The binder covered a patch of the DUF2958 domain-containing protein from Cupriavidus basilensis where strands bearing aromatic and acidic side chains met several loops and a short stretch of helix. The binder was an antibody Fv. Nothing was tested at the bench: all structures and effects on binding came from computation.

Target sequence: MENKLHTQLLQKMAGYPLGSQAEANDPVVVAKLLDVAGSATWWLTEYDPEDRIGFCYVTGLAYDEWGTVSIDELFEMWMTFATDPRRNVWRVQTTKPGIGTPRIELDRSFEPKLFSEVKAMVAKYALRASNAV

Starting Fv: VH: EVQLVESGGGLVQPGGSLRLSCAASGFEFDLFNIHWVRQAPGKGLEWVAAIDTGNGRTYYADSVKGRFTISADTSKNTAYLQMNSLRAEDTAVYYCSRARGSLPPEVWGQGTLVTVSS VL: DIQMTQSPSSLSASVGDRVTITCRASQDIKSLLAWYQQKPGKAPKLLIYSATTLQSGVPSRFSGSRSGTDFTLTISSLQPEDFATYYCQQYYSYPWTFGQGTKVEIK

Backbone model:
């Protein structure tokens, strides 16, 4: 099975090899990956296409932090929807590749922007969420 | 002008304590990890500890776990290494350095000497 | 813990020589390897990260390569200012570990 995330990042992240923005005080976030069934977001600044490792700021998990992520591991996360008969609602079930739909997606509408802008957006979104239902 | 300046080194007896400081300037302190790396006289480099200054997570080498504590005060742009129960093998020049997340350190201080001797 | 085995421990070379230093990881670390230069009495200076990427301001005579778990630092034409000790370092996982160093003497 072809890793569609890798194919997309190979084009999107050209010119941004791993470590290429290590000295920048305010690096450019080039791509955004998101968990469509959860809250995690990977804000990528650099990509190594050989090892398929992204360098990113991660939000929506226990910590907001810089780190590396395996694109192969992200691509292995798939899902289906199943009905919970006691609640009459759909629930996400994690599956293996090829069963259901990929859980991690590239946000195709994301335009590159400075990390400082991303951090401000994330803080503003967190404030709105705490104030809304 | 990104700078890191270590201080607090000196002579201490075995079993003693010492607190090192790493004063940072010229960058957004809470966006980088701070590392301590040491070098015994005439020897190679040994990684000691790290802190993510943005979220407070800490990491330690096995040789210092339970004896050393890394911390940071973002209001002062300063990281600290509290060293307790010091041993002769802790004698080294201690460098602080910064790195973006898990990337390798690209800026280093000039080091502070810690000598543990009776 | 990931062990980094660096060789040789020391070497002597003439100005203009091609110098190669090797580093072997005890397990797969992907390309998450850095090279440092350290001159006597000074802090280490980052030369290369991600196995092959040259740090800004580092002369192009320095290059890095990877074959599996074997990594090399090459100085294509040794200059007098390249007298130093060189260290490899893995940053694949904590604890971070360094090779024992290679002292390059110019003769």
């Amino acid at each position: 099975m072809e890793n569609k995330l890798h194919t997309q990042l190979l084009q999107k992240m050209a010119g941004y090899p791993l470590g290429s923005q290590a000295e920048a005080n305010d690096p450019v976030v080039v791509a955004k990956l998101l968990d469509v069934a959860g809250s995690a977001t990977w804000w990528l600044t650099e990509y190594d296409p050989e090892d398929r490792i992204g360098f990113c700021y991660v939000t929506g998990l226990a910590y907001d932090e810089w780190g590396t992520v395996s694109i192969d591991e992200l691509f292995e996360m798939w899902m289906t929807f199943a009905t919970d008969p006691r609640r009459n609602v759909w629930r996400v079930q994690t599956t293996k590749p090829g069963i259901g739909t990929p859980r991690i997606e590239l946000d195709r509408s994301f335009e590159p922007k400075l990390f400082s802008e991303v951090k401000a957006m994330v803080a503003k979104y967190a404030l709105r969420a705490s104030n809304a239902v | 002008e990104v700078q890191l300046v270590e201080s607090g080194g000196g002579l201490v007896q075995p079993g003693g304590s010492l607190r090192l400081s790493c004063a940072a300037s010229g960058f957004e302190f809470d966006l980088f990890n701070i590392h301590w790396v040491r070098q015994a006289p005439g020897k190679g480099l040994e990684w000691v500890a790290a802190i993510d200054t943005g979220n407070g997570r800490t990491y330690y080498a096995d040789s210092v776990k339970g004896r050393f504590t890394i911390s940071a005060d973002t209001s002062k742009n300063t990281a600290y290494l509290q060293m307790n129960s010091l041993r002769a093998e802790d004698t080294a020049v201690y460098y602080c350095s910064r790195a973006r997340g898990s990337l390798p350190p690209e800026v280093w201080g000039q080091g502070t000497l810690v000598t543990v001797s009776s | 813990d990931i062990q980094m085995t660096q060789s040789p421990s020391s070497l002597s070379a003439s100005v203009g020589d091609r110098v190669t230093i090797t580093c072997r990881a005890s397990q797969d670390i992907k390309s998450l390897l850095a090279w440092y230069q350290q001159k006597p009495g000074k802090a280490p200076k980052l030369l290369i990260y991600s196995a092959t990427t040259l740090q800004s301001g580092v002369p192009s005579r320095f290059s890095g390569s990877r074959s599996g778990t074997d990594f090399t630092l090459t100085i294509s034409s040794l200059q007098p200012e390249d007298f130093a000790t060189y260290y490899c370092q893995q940053y694949y996982s904590y604890p971070w570990t360094f090779g024992q160093g290679t002292k390059v003497e110019i003769k």

Numbering runs sequentially along each chain. H: and L: mark the binder's heavy and light chains, and unprefixed residues belong to the target. The starting Fv served as the first lead.

The first trial was H:D30E + L:L32I. H:Asp30 in CDR-H1 formed a salt bridge with Lys119, while L:Leu32 in CDR-L1 grazed Leu18. With these changes, predicted recognition deteriorated sharply. No reliable bound arrangement emerged, so the contacts could not explain why such conservative changes were costly.

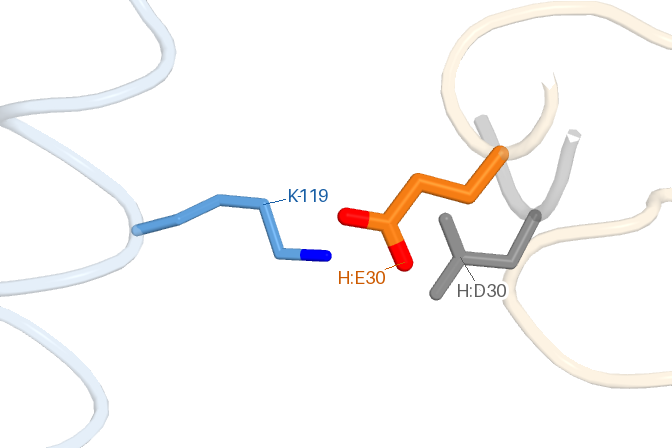
H:D30E beside Lys119, with the old side chain gray, the new one orange and target residues blue. These views use one predicted model apiece and draw its polar contacts as dashes; the description keeps to bonds found in a majority of the models.

H:G101N + H:S102Y altered CDR-H3 residues that lightly touched Phe55 and Trp66, the serine also reaching Gly67 and Thr68. Predicted affinity fell steeply. The complex could not be modelled with confidence, perhaps because the loop needed small residues against these strands.

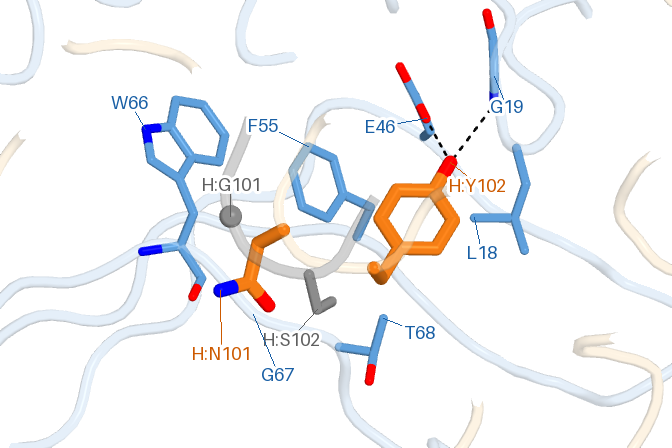
H:G101N + H:S102Y near Glu46, Phe55, Trp66 and Thr68.

In H:R57I + H:L103W, the CDR-H2 arginine had lain against Tyr63 and paired with Glu65, and the CDR-H3 leucine had rested on Ala22 and Phe55. The changes badly hurt modelled binding. The Fv found no convincing placement; the missing charge or the bulky indole could have been responsible.

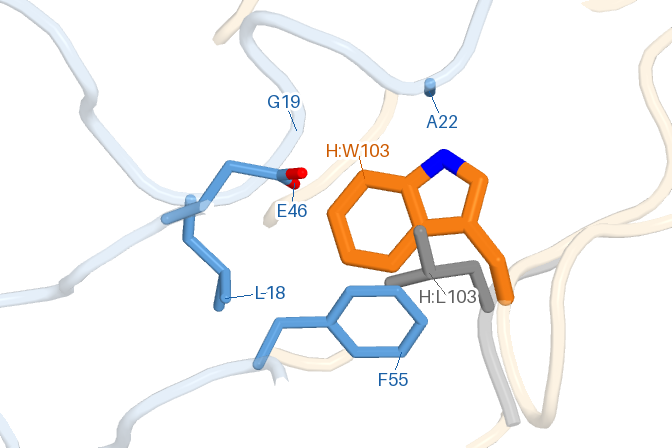
H:L103W near Ala22, Glu46 and Phe55.

H:L103Q + L:Y49L replaced the same leucine, along with a framework tyrosine that lay on Gly19 and hydrogen-bonded to its backbone. Recognition was predicted to improve greatly, and this became the current lead. H:Gln103 stayed on Phe55 and added a hydrogen bond to Glu46, while L:Leu49 covered Gly19 and Ala22. Nearby, L:Leu32 met Ile53 and L:Ser31 traded a hydrogen bond to Asp51 for one to Asp48. An amide plausibly suited a site both aromatic and acidic, though neither change was tested alone.

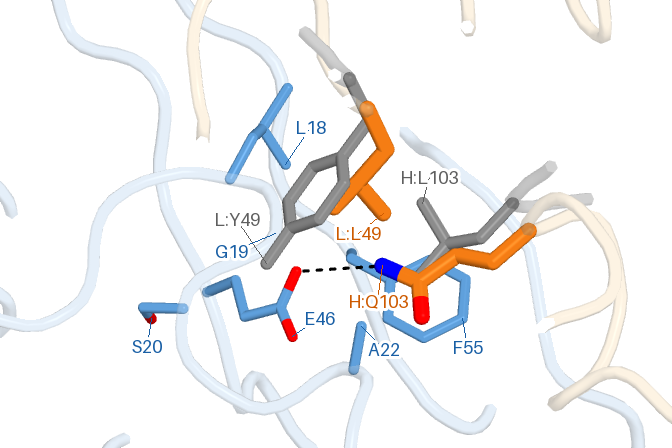
H:L103Q + L:Y49L with Gly19, Ala22, Glu46 and Phe55.

L:S31I + L:L49Y removed the CDR-L1 serine that bonded to Asp48 and, through its backbone, Asp51, and exchanged the leucine over Gly19 and Ala22. Computed affinity worsened greatly. No dependable pose was found. Since tyrosine had been accommodated at the start, suspicion fell more on isoleucine, which offered the aspartates no hydroxyl.

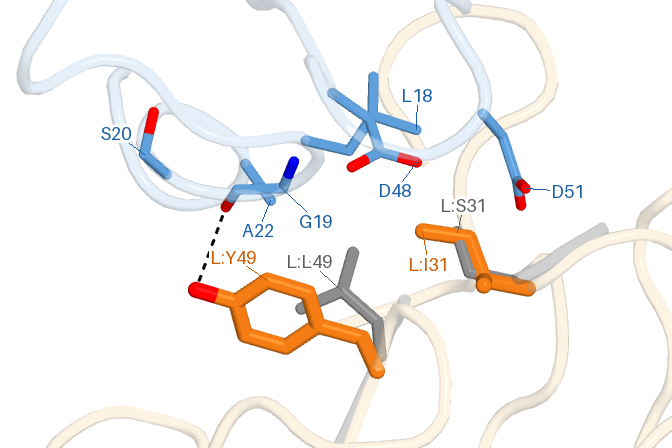
L:S31I + L:L49Y near Gly19, Ala22, Asp48 and Asp51.

Before H:G101W + L:S56K, the glycine brushed Trp66 and the CDR-L2 serine made a backbone hydrogen bond to Glu23. The pair did substantial harm to predicted binding. H:Trp101 lay against Pro27 and Trp66, and L:Lys56 kept the backbone bond while leaning on Glu23. However, H:Arg100 left Pro27 and shifted its contacts, suggesting that the indole had displaced a useful neighbour.

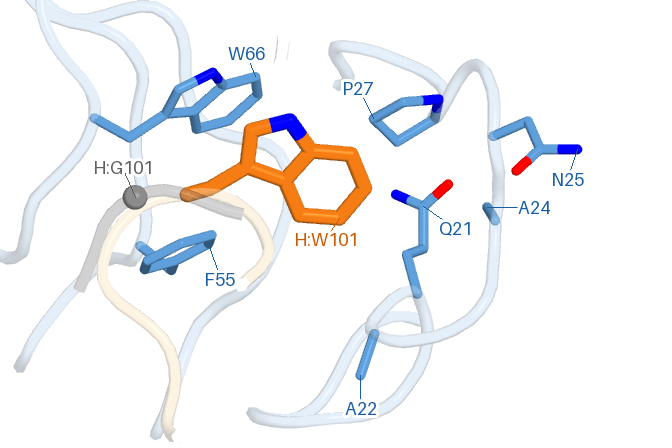
H:G101W among Asn25, Pro27, Phe55 and Trp66.

H:F27Y + L:L49F changed a CDR-H1 phenylalanine just reaching Asn25 and the leucine on Gly19 and Ala22. Modelled recognition declined markedly. Both replacements kept those contacts, but L:Thr53 lost its hold on Leu18 and Gly19. That loss may have mattered, although contacts gained elsewhere left the explanation incomplete.

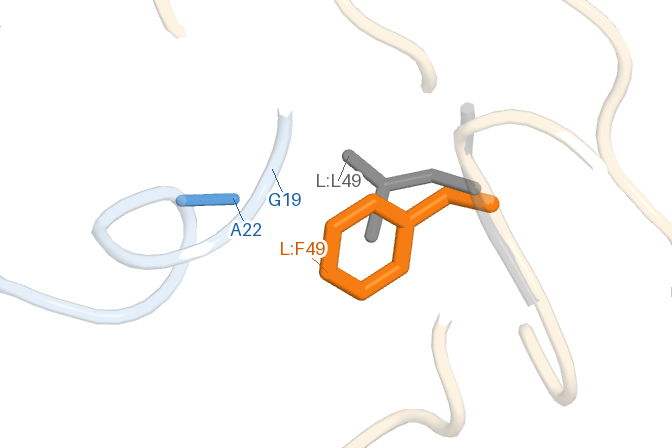
L:L49F over Gly19 and Ala22.

L:L49Y + L:T53K changed that leucine together with the CDR-L2 threonine, which touched Gly19 and bonded to the Leu18 backbone. Expected affinity dropped heavily. With no trustworthy pose, it could only be surmised that a long lysine was a poor substitute for a short hydroxyl so near the target backbone.

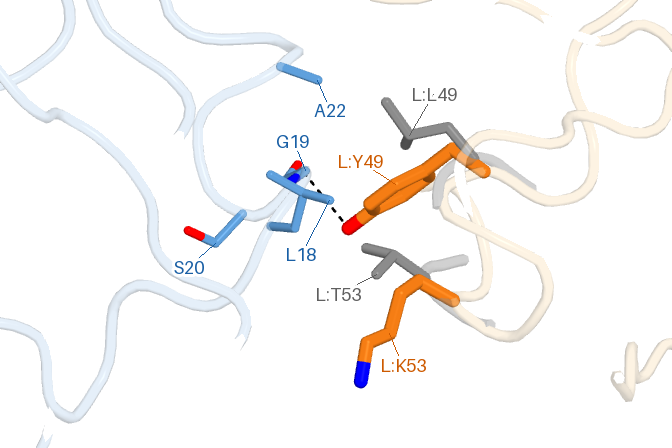
L:L49Y + L:T53K beside Leu18, Gly19 and Ala22.

H:Q103A + L:L32F replaced the glutamine engaging Glu46 and Phe55 and the leucine resting on Ile53. This hurt predicted binding. L:Phe32 reached both Ile53 and Thr68, and H:Ala103 still touched Phe55, but the Glu46 bond disappeared, as did the backbone bond from L:Ser31 to Asp51. Extra nonpolar contact apparently did not repay these losses.

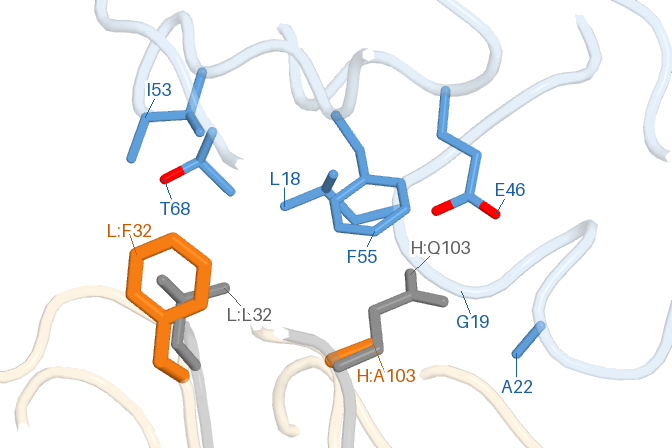
H:Q103A + L:L32F with Glu46, Ile53, Phe55 and Thr68.

In H:N55F + H:E106R, the CDR-H2 asparagine had touched Tyr63 and bonded to the Asp64 backbone, while the CDR-H3 glutamate had skimmed Ala22. Recognition improved in the model, making this the current lead. H:Phe55 lay on Tyr63 and Asp64, H:Arg106 settled against Glu23, and CDR-H1 gained contacts with Asn25 and Asp26. The broad ring and the charge reversal beside an acidic loop could each have contributed.

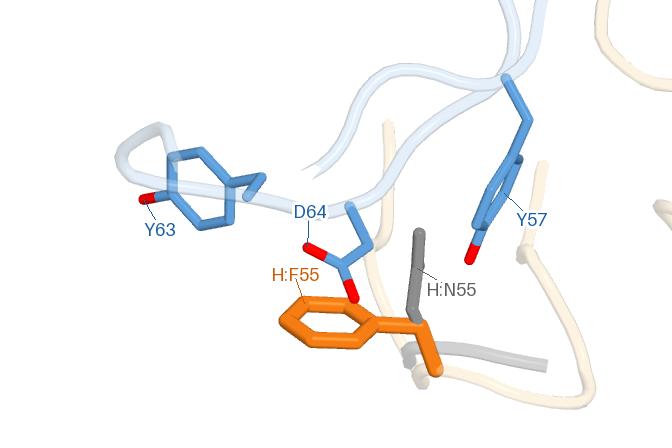
H:N55F near Tyr57, Tyr63 and Asp64, with the old binder laid onto the new pose.

H:R57L + H:R106H exchanged the arginine on Tyr63 and Glu65 and the one against Glu23. Predicted affinity was much reduced. Leucine still touched Tyr63 and histidine still touched Glu23, but the Glu65 salt bridge vanished and CDR-H1 contacts rearranged. Retaining contact while giving up positive charge seemed insufficient on this acidic surface.

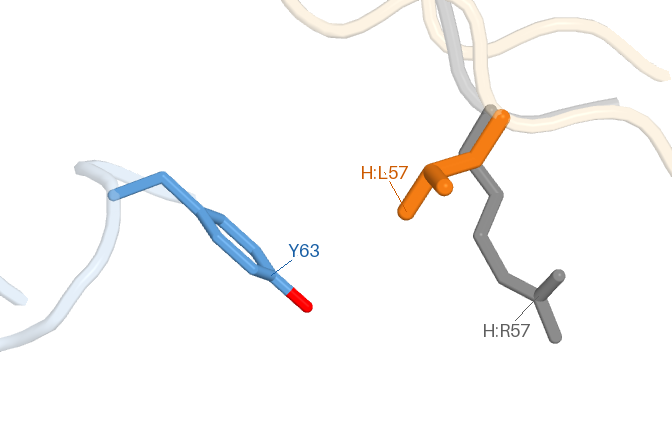
H:R57L beside Tyr63, with the old binder superimposed on the new pose.

H:L31F + H:G101K enlarged a CDR-H1 leucine nestled against Asp26, Phe115 and Ser116, and the glycine near Trp66. Computed binding suffered severely. No credible complex resulted. Crowding at either site was possible, as was a loss of the backbone freedom that glycine allows.

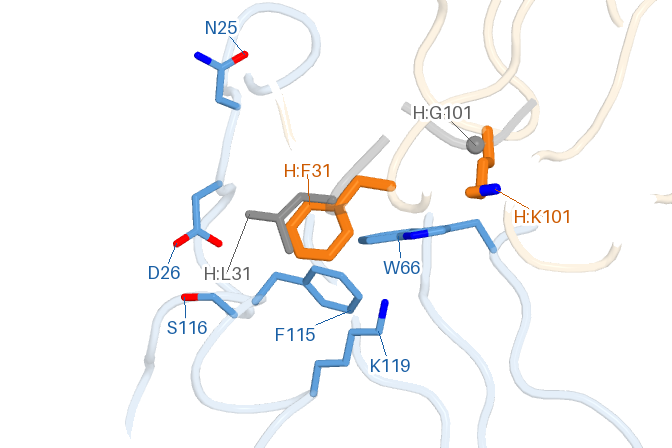
H:L31F + H:G101K near Asp26, Trp66, Phe115 and Ser116.

H:F55R + H:Y59R replaced the CDR-H2 ring on Tyr63 and Asp64 and a tyrosine hydrogen-bonded to Glu65. Predicted recognition deteriorated. The arginines formed salt bridges with Asp64 and Glu65 respectively, but position H:55 left Tyr63, H:Glu28 left Asn25, and H:Arg98 lost its salt bridge to Glu23. The new ion pairs were probably worth less than the contacts surrendered.

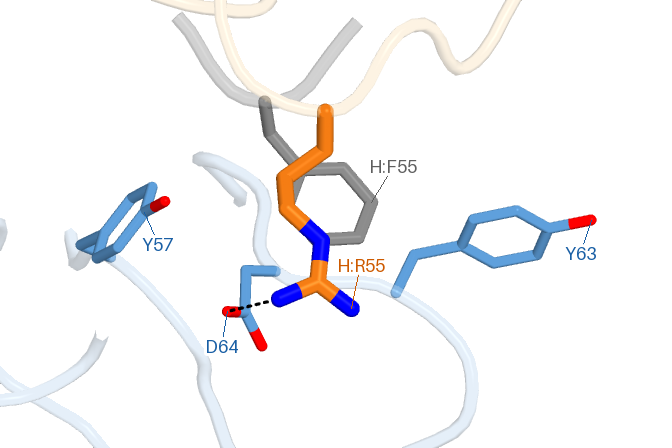
H:F55R near Tyr57, Tyr63 and Asp64.

L:L49Y + L:W96L changed the leucine on Gly19 and a CDR-L3 tryptophan with no consistent target contact. Modelled affinity rose, and this became the current lead. L:Tyr49 lay on Gly19, L:Leu96 remained clear of the target, and H:Asp52 gained a hydrogen bond to Tyr57. The contacts did not readily explain the gain, though a smaller residue at L:96 might have let the heavy-chain loops settle differently. Tyrosine at L:49 was evidently compatible with a better design.

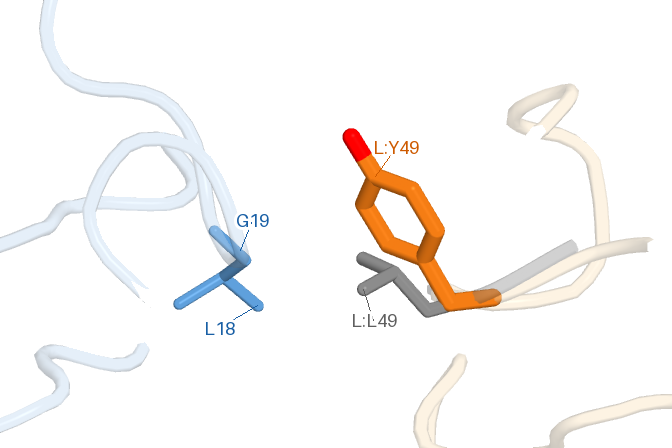
L:L49Y beside Leu18 and Gly19.

H:L31R + H:Q103A replaced the leucine against Asp26, Phe115 and Ser116 and the glutamine on Glu46 and Phe55. The combination weakened predicted binding. H:Arg31 paired with Asp26, bonded to the Asn25 backbone and kept Phe115, but H:Ala103 made no lasting contact, and the Tyr57 bond and L:Leu32's contact with Ile53 were lost. Removing the glutamine had now twice accompanied a decline, supporting its importance without isolating it.

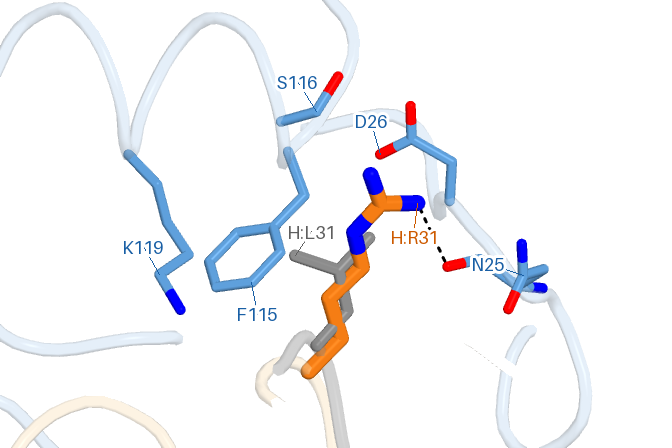
H:L31R among Asn25, Asp26, Phe115 and Ser116.

H:G101D + H:R106P altered the glycine bordering Phe55 and Trp66 and the arginine on Glu23. Recognition was predicted to fall sharply. The pose was left unresolved. Aspartate brought negative charge toward an acidic target, while proline removed a positive charge and may have distorted CDR-H3.

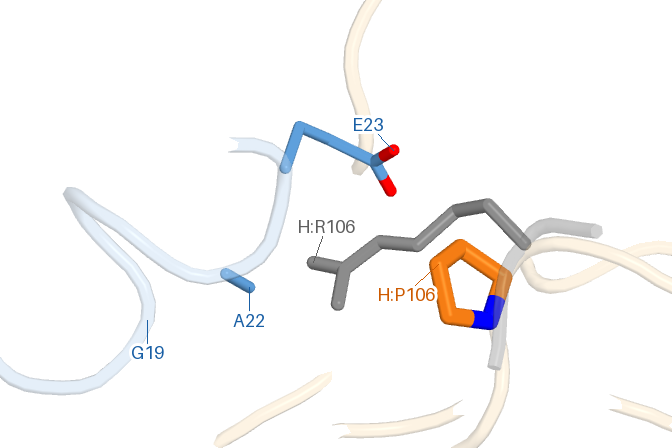
H:R106P near Gly19, Ala22 and Glu23.

H:G101Y + L:Y49M replaced the same glycine and the tyrosine over Gly19. Computed affinity worsened substantially. Again no pose could be trusted. Polar, charged and aromatic replacements of H:Gly101 had all accompanied large losses, suggesting a need for glycine itself, although each came with a second change.

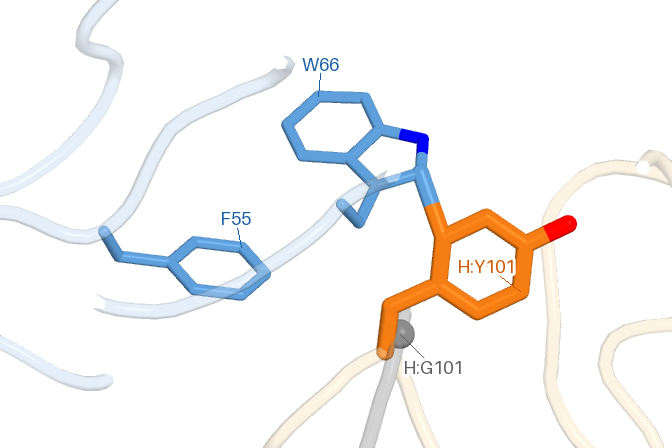
H:G101Y beside Phe55 and Trp66.

The best design overall came from the L:L49Y + L:W96L trial. It differed from the start by H:N55F + H:L103Q + H:E106R + L:W96L, with L:49 back at tyrosine. It was predicted to bind far better than the starting Fv, through a confidently modelled interface.

Final Fv: VH: EVQLVESGGGLVQPGGSLRLSCAASGFEFDLFNIHWVRQAPGKGLEWVAAIDTGFGRTYYADSVKGRFTISADTSKNTAYLQMNSLRAEDTAVYYCSRARGSQPPRVWGQGTLVTVSS VL: DIQMTQSPSSLSASVGDRVTITCRASQDIKSLLAWYQQKPGKAPKLLIYSATTLQSGVPSRFSGSRSGTDFTLTISSLQPEDFATYYCQQYYSYPLTFGQGTKVEIK

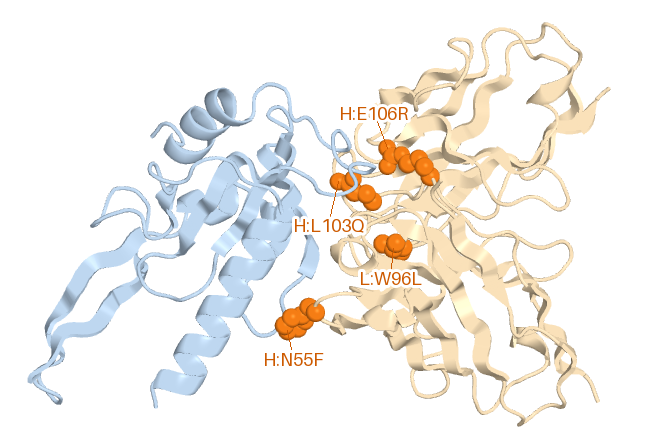
The whole final complex, with the target pale blue, the binder pale orange and side chains differing from the start as orange spheres.

The predictions favored a CDR-H3 with H:Arg100 spread across Ala22, Pro27, Phe55 and Trp66, small residues at H:101 and H:102, and a glutamine at H:103 able to touch Phe55 while bonding to Glu46. The target's acids were met by H:Arg57 and H:Tyr59 at Glu65, H:Arg98 and H:Arg106 at Glu23, and L:Ser31 and L:Arg66 at Asp51. Nonpolar contact came from an aromatic ring at H:55 on Tyr63, leucine at H:31 on Phe115 and leucine at L:32 on Ile53. Tyrosine or leucine at L:49 could cover Gly19, and L:96 needed no large ring.

The predictions disfavored designs that replaced H:Gly101, lost the charge at H:57 or H:106, cut H:103 back to alanine, or gave up the hydroxyls of L:Ser31 and L:Thr53. They also cautioned against adding arginines merely because the surface was acidic, since new salt bridges did not make up for lost packing and hydrogen bonds. Because all changes came in pairs, these preferences remained inferences.